Interviewer: What is the target, and where does the binder sit on it?

Designer: The target is the cysteine desulfuration protein SufE from Rosistilla. A 67-residue minibinder covers a mostly helical site where acidic side chains lie beside a hydrophobic patch. All structures and binding outcomes here are computed predictions, not measurements.

Interviewer: The target sequence is: MQTITPDELREEFQEINDYDERLEYIIEFADGLPQMAAEHRVEPNRVQGCVSNVWLVASQRPGESADDSPIVDFEADSDAVITRGLIAIIVALLSGKSAKEILAIDIDGLFTELDLQGHLTRSRSNGLRSMVRRVRELAEAAL

The starting binder, our first parent sequence, is: MSEAEERERARAELAALKAQIAPVLANLPEDDREQYGGINARIHNPRTARVLLNILQVKEAEYRRRQ

Predicted starting complex, target first:
Amino acid sequence: MQTITPDELREEFQEINDYDERLEYIIEFADGLPQMAAEHRVEPNRVQGCVSNVWLVASQRPGESADDSPIVDFEADSDAVITRGLIAIIVALLSGKSAKEILAIDIDGLFTELDLQGHLTRSRSNGLRSMVRRVRELAEAAL
Amino acid sequence: MSEAEERERARAELAALKAQIAPVLANLPEDDREQYGGINARIHNPRTARVLLNILQVKEAEYRRRQ
């Protein structure tokens, strides 16, 4: 499982100014995302509001102490390679963090800052935002 | 190995990978051929081309299973 911090992601993308090089980075990130098992790529796990297929499976576990918010682990997948790459970045940023940590990271702002959604059609960009919203809802519910 | 020789080796590797990509693309539905053909035209790194080839081979196998 790959992890990355927001600052690490900024550093990677600040060194890559060319559209094609950024596309290549996103595709390579997609390669690092484990393929979701076929039995989990099913309608109950499908994210609503996405034109392409996006699946999300999440679970919680206790935080390090009784006062800490729960840790949220999630997996996601997509059958569109660019969406899958951006999903892989989101998983690397957020999965395995506490609910409070997930909510503190402004994914939409970060993606706008780095212009990562410029590689998606408008409908696929809206679908990705639906996935981010679903993750944040799960983190809020864990509190 | 010189820098020129390294660039030529990378260029040859890229060309070989794109030659492997072309027949896999041909076996995919039209929408996938158009999308991934566009991506293939934009990649210039052999490492990315290898990733793309692997992705397309999986998609081709899935489509064959459904046939």

What is your verdict on the binder substitutions Ile39Val and Thr48His?

Designer: Unfavourable; predicted binding falls sharply. In the parent sequence, Ile39 rests on target Ile82, while Thr48 fits against target Glu24 and Ile27 and hydrogen-bonds to Glu28. The variant has no reliable placement. Valine shortens a hydrophobic contact and histidine may crowd threonine's niche, but either could be responsible.

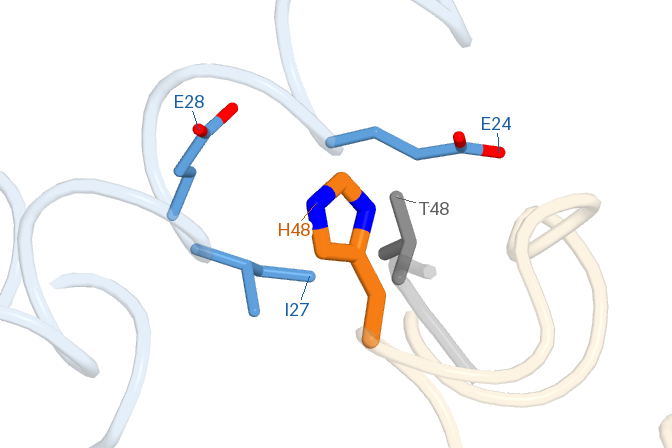
Thr48His is shown by target Glu24, Ile27 and Glu28, with the old side chain gray, the new one orange and target residues blue. Here and below, any dashes link polar atoms that lie close in one sampled model; the discussion ignores those that don't recur across predictions.

Interviewer: Is Ile43Tyr with Arg47Asn and Val51Pro a gain, a loss or neutral?

Designer: A large predicted loss, with no convincing complex. The binder's Ile43 touches target Glu24, Arg47 forms a salt bridge with target Glu28, and Val51 lies on target Ile27 and Asp31. Tyrosine adds bulk, asparagine removes the charge, and proline may distort the binder's third helix.

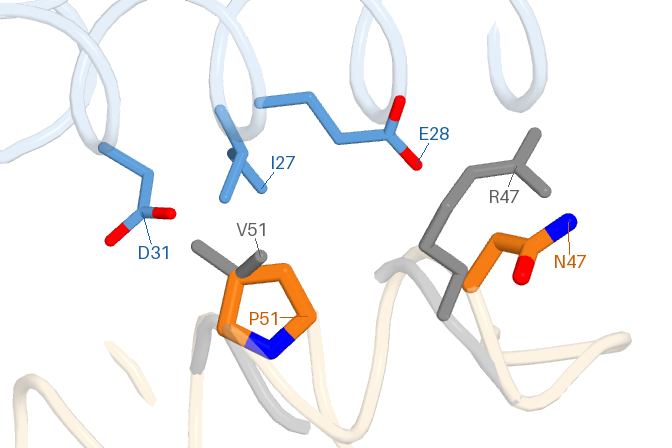
Val51Pro and Arg47Asn are overlaid on the parent pose near target Ile27, Glu28 and Asp31.

Interviewer: Do Tyr36Phe and Arg42Leu tighten or loosen the modelled complex?

Designer: They loosen it greatly, leaving the binder's position uncertain. Its Tyr36 leans on target Val81 and hydrogen-bonds to that residue's backbone, a bond phenylalanine's ring cannot make. Its Arg42 lies along target Tyr19, Asp20 and Leu23, where leucine offers less reach and no charge. This step cannot separate the two effects.

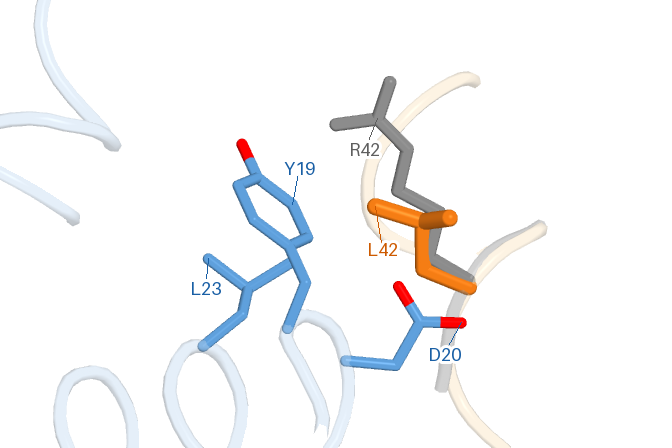
Arg42Leu is overlaid on the parent pose beside target Tyr19, Asp20 and Leu23.

Interviewer: After Arg42Glu, Arg47Lys and Val51Glu, how well does it bind?

Designer: Far less well, the prediction says, and no dependable arrangement emerges. Binder positions 42 and 51 face target Asp20 and Asp31 respectively, so the new glutamates plausibly meet repulsion. Lysine keeps the positive charge that Arg47 presents to target Glu28.

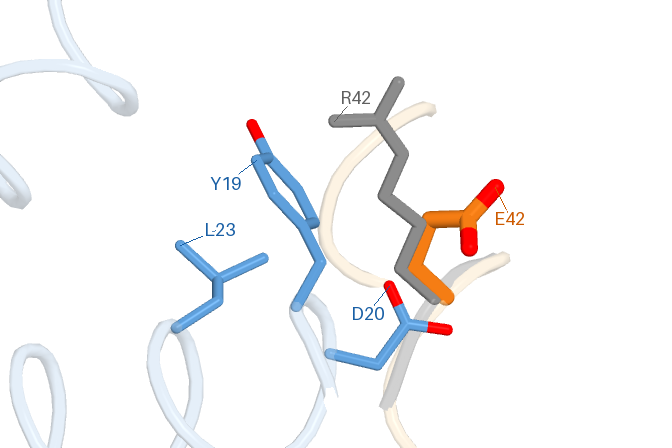
Arg42Glu is superimposed on the parent pose by target Tyr19, Asp20 and Leu23.

Interviewer: What happens to binding with Asn45Lys and Thr48Tyr?

Designer: It is expected to deteriorate badly. The binder's Asn45 uses its backbone to hydrogen-bond to target Glu24, which lysine could in principle still do. Tyrosine may be too large for Thr48's place against the target helix, though without a credible complex that remains an inference.

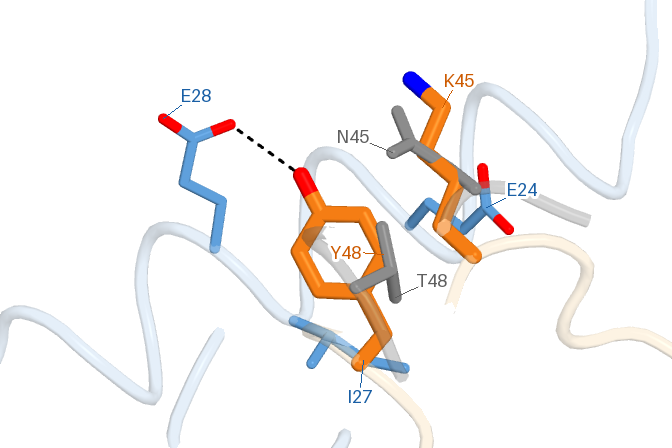
Thr48Tyr and Asn45Lys appear with target Glu24, Ile27 and Glu28.

Interviewer: Are Ile39Trp, Ile43Tyr and His44Asn harmful or helpful?

Designer: Very harmful in the model, which cannot place the binder with confidence. The two isoleucines meet target Ile82 and Glu24, and large rings may not fit there. The binder's His44 touches target Asp20 and bonds through its backbone to Glu24, so replacing both it and its neighbour could also unsettle that binder loop.

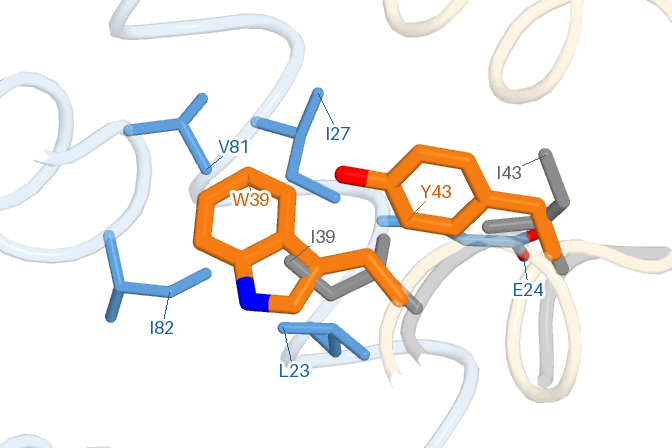
Ile39Trp and Ile43Tyr are overlaid on the parent pose among target Leu23, Glu24, Ile27, Val81 and Ile82.

Interviewer: How do you judge Arg47His, Thr48Asn and Lys59Tyr?

Designer: Unfavourable; computed binding drops steeply, with no settled pose. In the parent sequence, Arg47 and Thr48 both engage target Glu28, and Lys59 hydrogen-bonds to the backbone of target Asp79. Histidine is mostly uncharged and tyrosine is neutral, so attraction to this acidic surface probably fades, while asparagine lacks threonine's methyl group for packing.

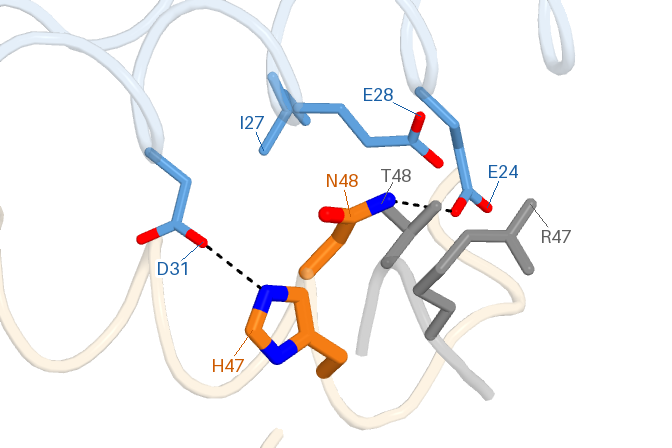
Thr48Asn and Arg47His are drawn with target Glu24, Ile27, Glu28 and Asp31.

Interviewer: How would you label Arg42Met, Ile43Val and Thr48Gly?

Designer: A large predicted loss, so the starting design remains the parent sequence. No trustworthy new contacts emerge. Methionine removes the charge near target Asp20, valine trims the side chain touching target Glu24, and glycine leaves none for target Ile27 or Glu28. Glycine may also destabilize the binder's helix.

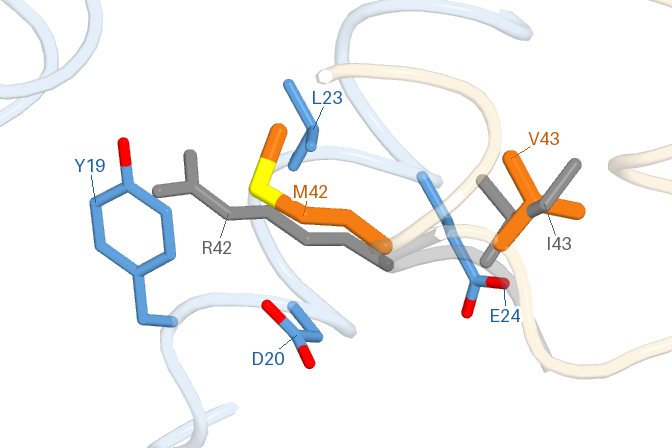
Arg42Met and Ile43Val are superimposed on the parent pose near target Tyr19, Asp20, Leu23 and Glu24.

Interviewer: Is the modelled complex tighter or looser with Tyr36Thr, Ile55Phe and Lys59Arg?

Designer: Tighter in the model, and this becomes the parent sequence. Where the binder's Ile55 touches only target Val81, Phe55 spreads across Asp79, Ala80, Val81 and Arg84. Arg59 rests against target Asp79 without lysine's hydrogen bond, and Thr36 makes no lasting contact. Elsewhere, binder Gln35 gains a backbone hydrogen bond to target Arg124 and binder Leu52 meets target Val81, while binder Ile43 leaves target Glu24. The ring's broader coverage plausibly outweighs the losses, but no substitution is isolated here.

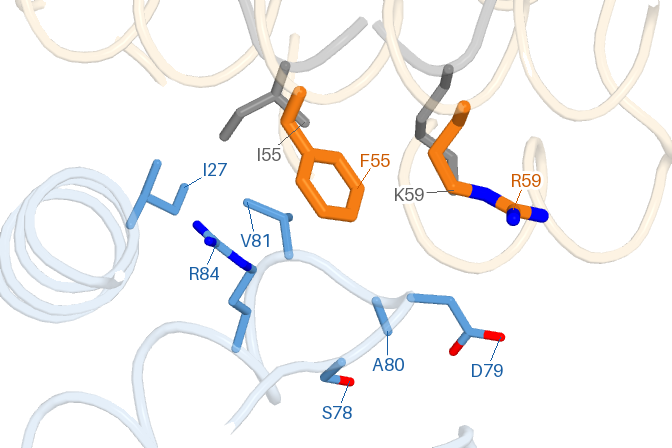
Ile55Phe and Lys59Arg are shown with target Asp79, Ala80, Val81 and Arg84.

Interviewer: How well does that sequence bind after Arg47Lys, Phe55Glu and Arg59Phe?

Designer: Much less well, by prediction, and in a different pose. Lys47 loses arginine's salt bridge to target Glu28 and finds no steady partner. Glu55 pairs with target Arg124 and hydrogen-bonds to the backbone of target Val81 and Ile82, while Phe59 moves to target Val51, Thr121, Ser123 and Arg124. These contacts look reasonable individually, but apparently do not replace the original fit.

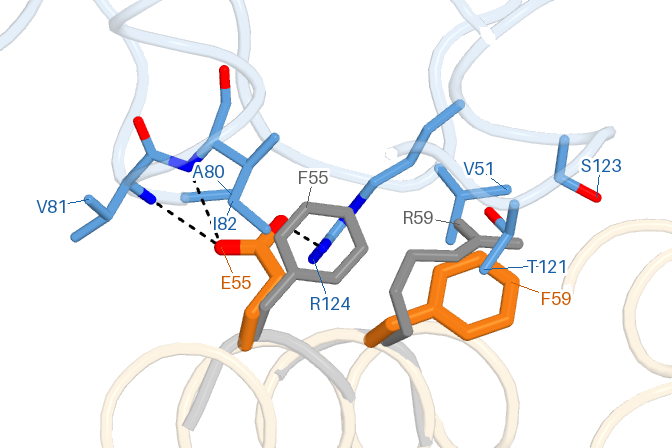
Phe55Glu and Arg59Phe are shown near target Val81, Ile82, Thr121 and Arg124, with the old binder overlaid on the new pose.

Interviewer: What becomes of binding with Arg47Ile, Thr48Tyr and Phe55Tyr?

Designer: Predicted binding deteriorates severely, with no clear docking position. Isoleucine cannot keep the salt bridge to target Glu28, and Tyr48 may again crowd target Glu24 and Ile27. Tyr55 keeps the ring but adds a hydroxyl near target Ala80 and Val81, which could be costly if buried without a partner.

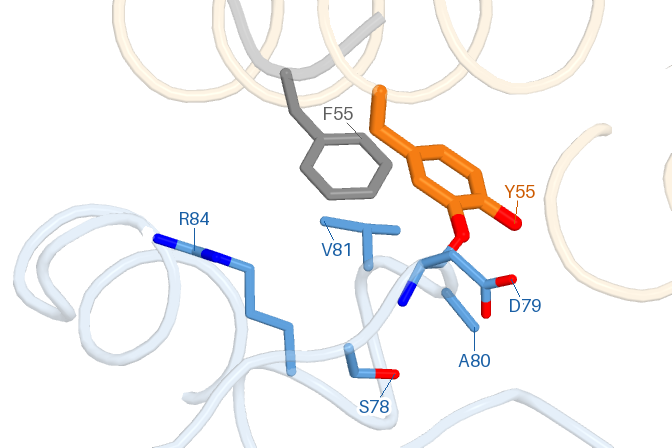
Phe55Tyr appears beside target Ser78, Asp79, Ala80, Val81 and Arg84.

Interviewer: Do Thr48Arg, Phe55Tyr and Glu62Gln help or harm?

Designer: They do great harm to the predicted complex, whose geometry becomes uncertain. Arginine's charge ought to suit target Glu24 and Glu28, so its size may be the difficulty. The binder's Glu62 hydrogen-bonds to target Gln35 and forms a salt bridge with target Arg41, which glutamine cannot retain. Tyr55 again accompanies a change at 48, so its own effect is unknown.

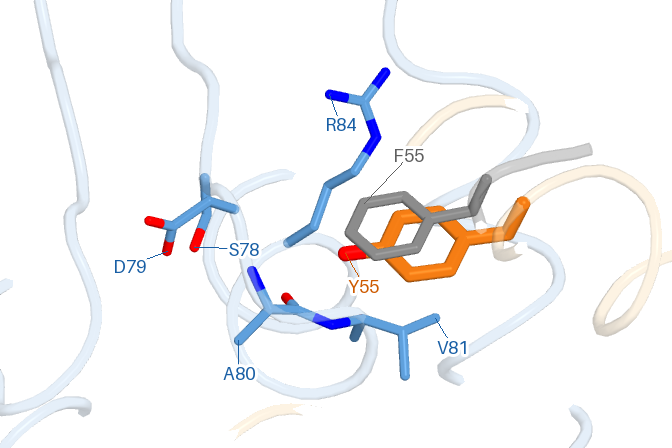
Phe55Tyr is drawn against target Ser78 through Val81 and Arg84.

Interviewer: What verdict goes to Thr48Arg and Glu62Gln with Val51Phe?

Designer: Unfavourable; expected binding is far lower, again without a reliable pose. Phe55 is intact, so this decline needs no hydroxyl there. The variant gives up threonine's fit and the bridge to target Arg41, and adds a ring by target Ile27 and Asp31. With the other two substitutions present, it says little about that ring.

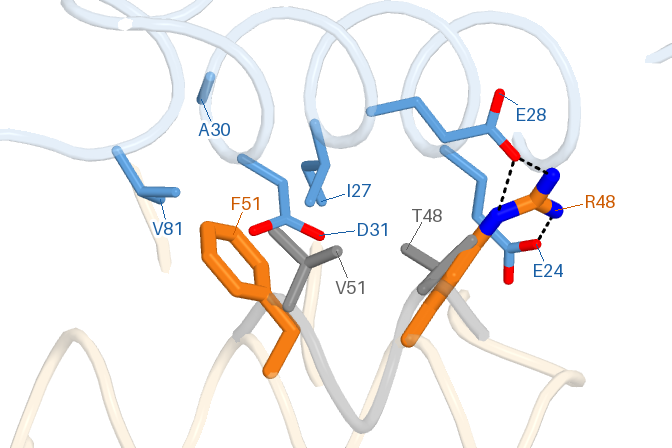
Thr48Arg and Val51Phe are shown among target Glu24, Ile27, Glu28, Ala30, Asp31 and Val81.

Interviewer: Gain, loss or neutral for Thr36Tyr, His44Arg and Asn45Arg?

Designer: A predicted gain, and all three carry forward. Tyr36 recovers its packing and hydrogen bond with target Val81. Arg44 trades histidine's contacts with target Asp20 for a salt bridge to Asp18. Arg45 adds a salt bridge to target Glu28, lies against Glu24 and Tyr25, and hydrogen-bonds to Tyr25. Both loop positions keep their backbone bonds to target Glu24. Long positive side chains seem able to reach the surrounding acids without disturbing that anchor, though the restored tyrosine may share the credit.

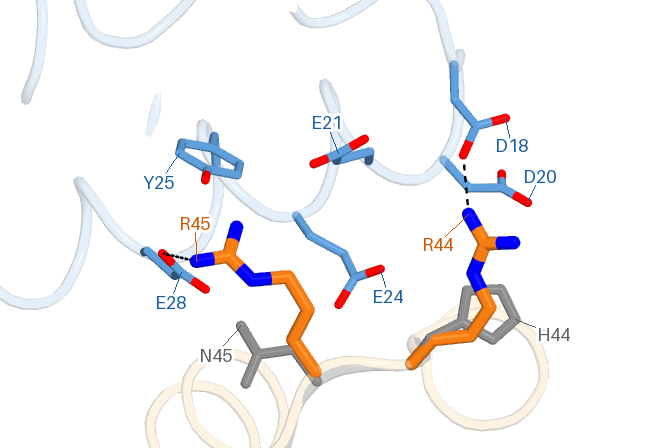
Asn45Arg and His44Arg appear with target Asp18, Asp20, Glu21, Glu24, Tyr25 and Glu28.

Interviewer: Do Ala19Lys, Arg47Lys and Arg59Lys tighten or loosen the complex?

Designer: They tighten the modelled complex, giving a new parent sequence. Binder position 19 has no stable target contact before or after. Lys47 still touches target Glu28 but loses the salt bridge, and Lys59 keeps the hydrogen bond that Arg59 by now makes to the backbone of target Asp79. The contacts do not explain this improvement.

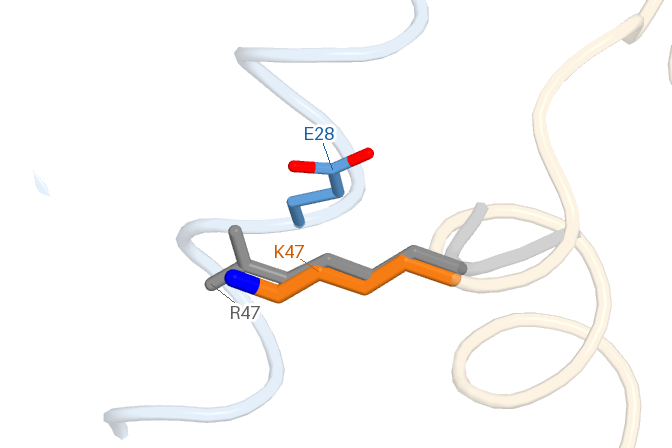
Arg47Lys is shown next to target Glu28.

Interviewer: How does the binder fare after Arg44Pro, Lys47Arg and Phe55Ile?

Designer: It is predicted to bind far less well, with no well-defined complex. Proline has no backbone amide hydrogen to donate, which probably costs position 44 its bond to target Glu24. Isoleucine likely gives up the ring's reach across target Asp79, Ala80 and Arg84. Arg47, which faces target Glu28 in earlier parent sequences, is a less likely cause.

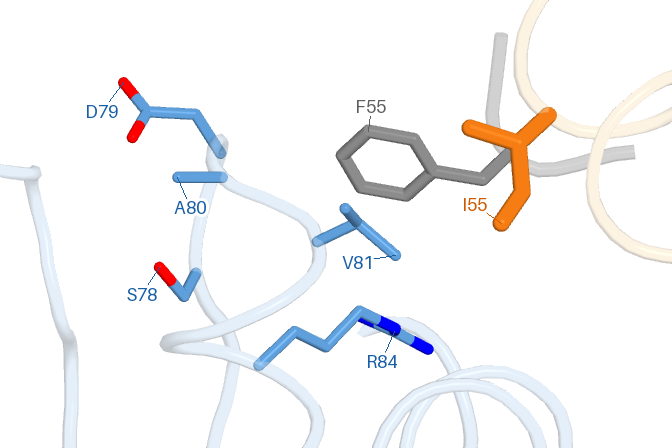
Phe55Ile is drawn with target Ser78, Asp79, Ala80, Val81 and Arg84.

Interviewer: What happens to binding with Arg42Ile and Val51Tyr?

Designer: Computed binding improves, and both are kept. Tyr51 retains valine's contacts with target Ile27 and Asp31, extends to Ala30 and Val81, and hydrogen-bonds to Arg84 and the backbone of Ala30. Ile42 touches target Asp20 without arginine's salt bridge, but binder Arg44 takes over that pairing. Binder Arg45 leaves target Tyr25 and gains a bridge to Glu21, while binder Lys47 leaves target Glu28. Tyrosine plausibly suits a hydrophobic patch with a polar rim, although this step tests both substitutions together.

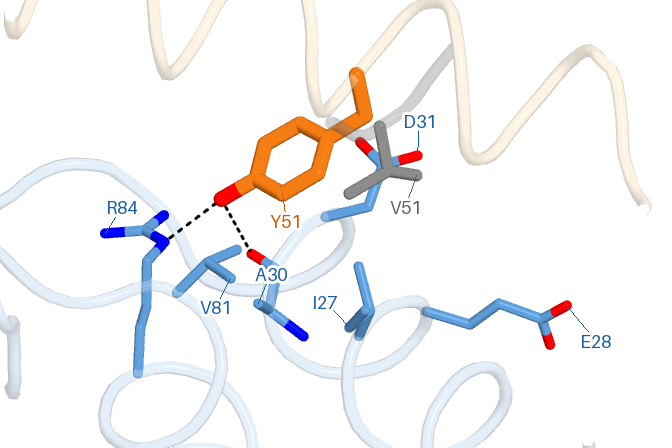
Val51Tyr appears among target Ile27, Glu28, Ala30, Asp31, Val81 and Arg84.

Interviewer: Which design ranks best overall?

Designer: That one, predicted to be far better than the start. It differs from the start by Ala19Lys, Arg42Ile, His44Arg, Asn45Arg, Arg47Lys, Val51Tyr and Ile55Phe.

Its sequence is: MSEAEERERARAELAALKKQIAPVLANLPEDDREQYGGINAIIRRPKTARYLLNFLQVKEAEYRRRQ

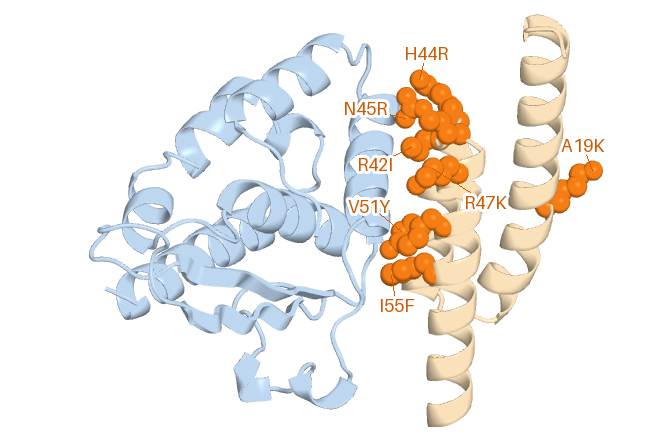
The whole final complex shows the target in pale blue and the binder in pale orange, with side chains that differ from the start as orange spheres.

Interviewer: What does this target want from a binder?

Designer: The predictions favor aromatic side chains around target Val81: tyrosines at binder positions 36 and 51, whose hydroxyls can find partners, and phenylalanine at 55. Nearby, binder Ile39 covers target Ile82, and Lys59 bonds to the backbone of target Asp79. They also favor positive charge facing the target's acids, with binder Arg44 at Asp18 and Asp20, Arg45 at Glu21 and Glu28, and Lys47 at Asp31. Target Glu24 is held by the binder's loop backbone, Ile43 and the compact Thr48.

Every variant replacing Thr48 fares much worse. The predictions also discourage proline at 44 or 51, glutamate at 42, 51 or 55, and large rings at 39 or 43. Each of those substitutions comes with others, so these cautions are inferences from combinations.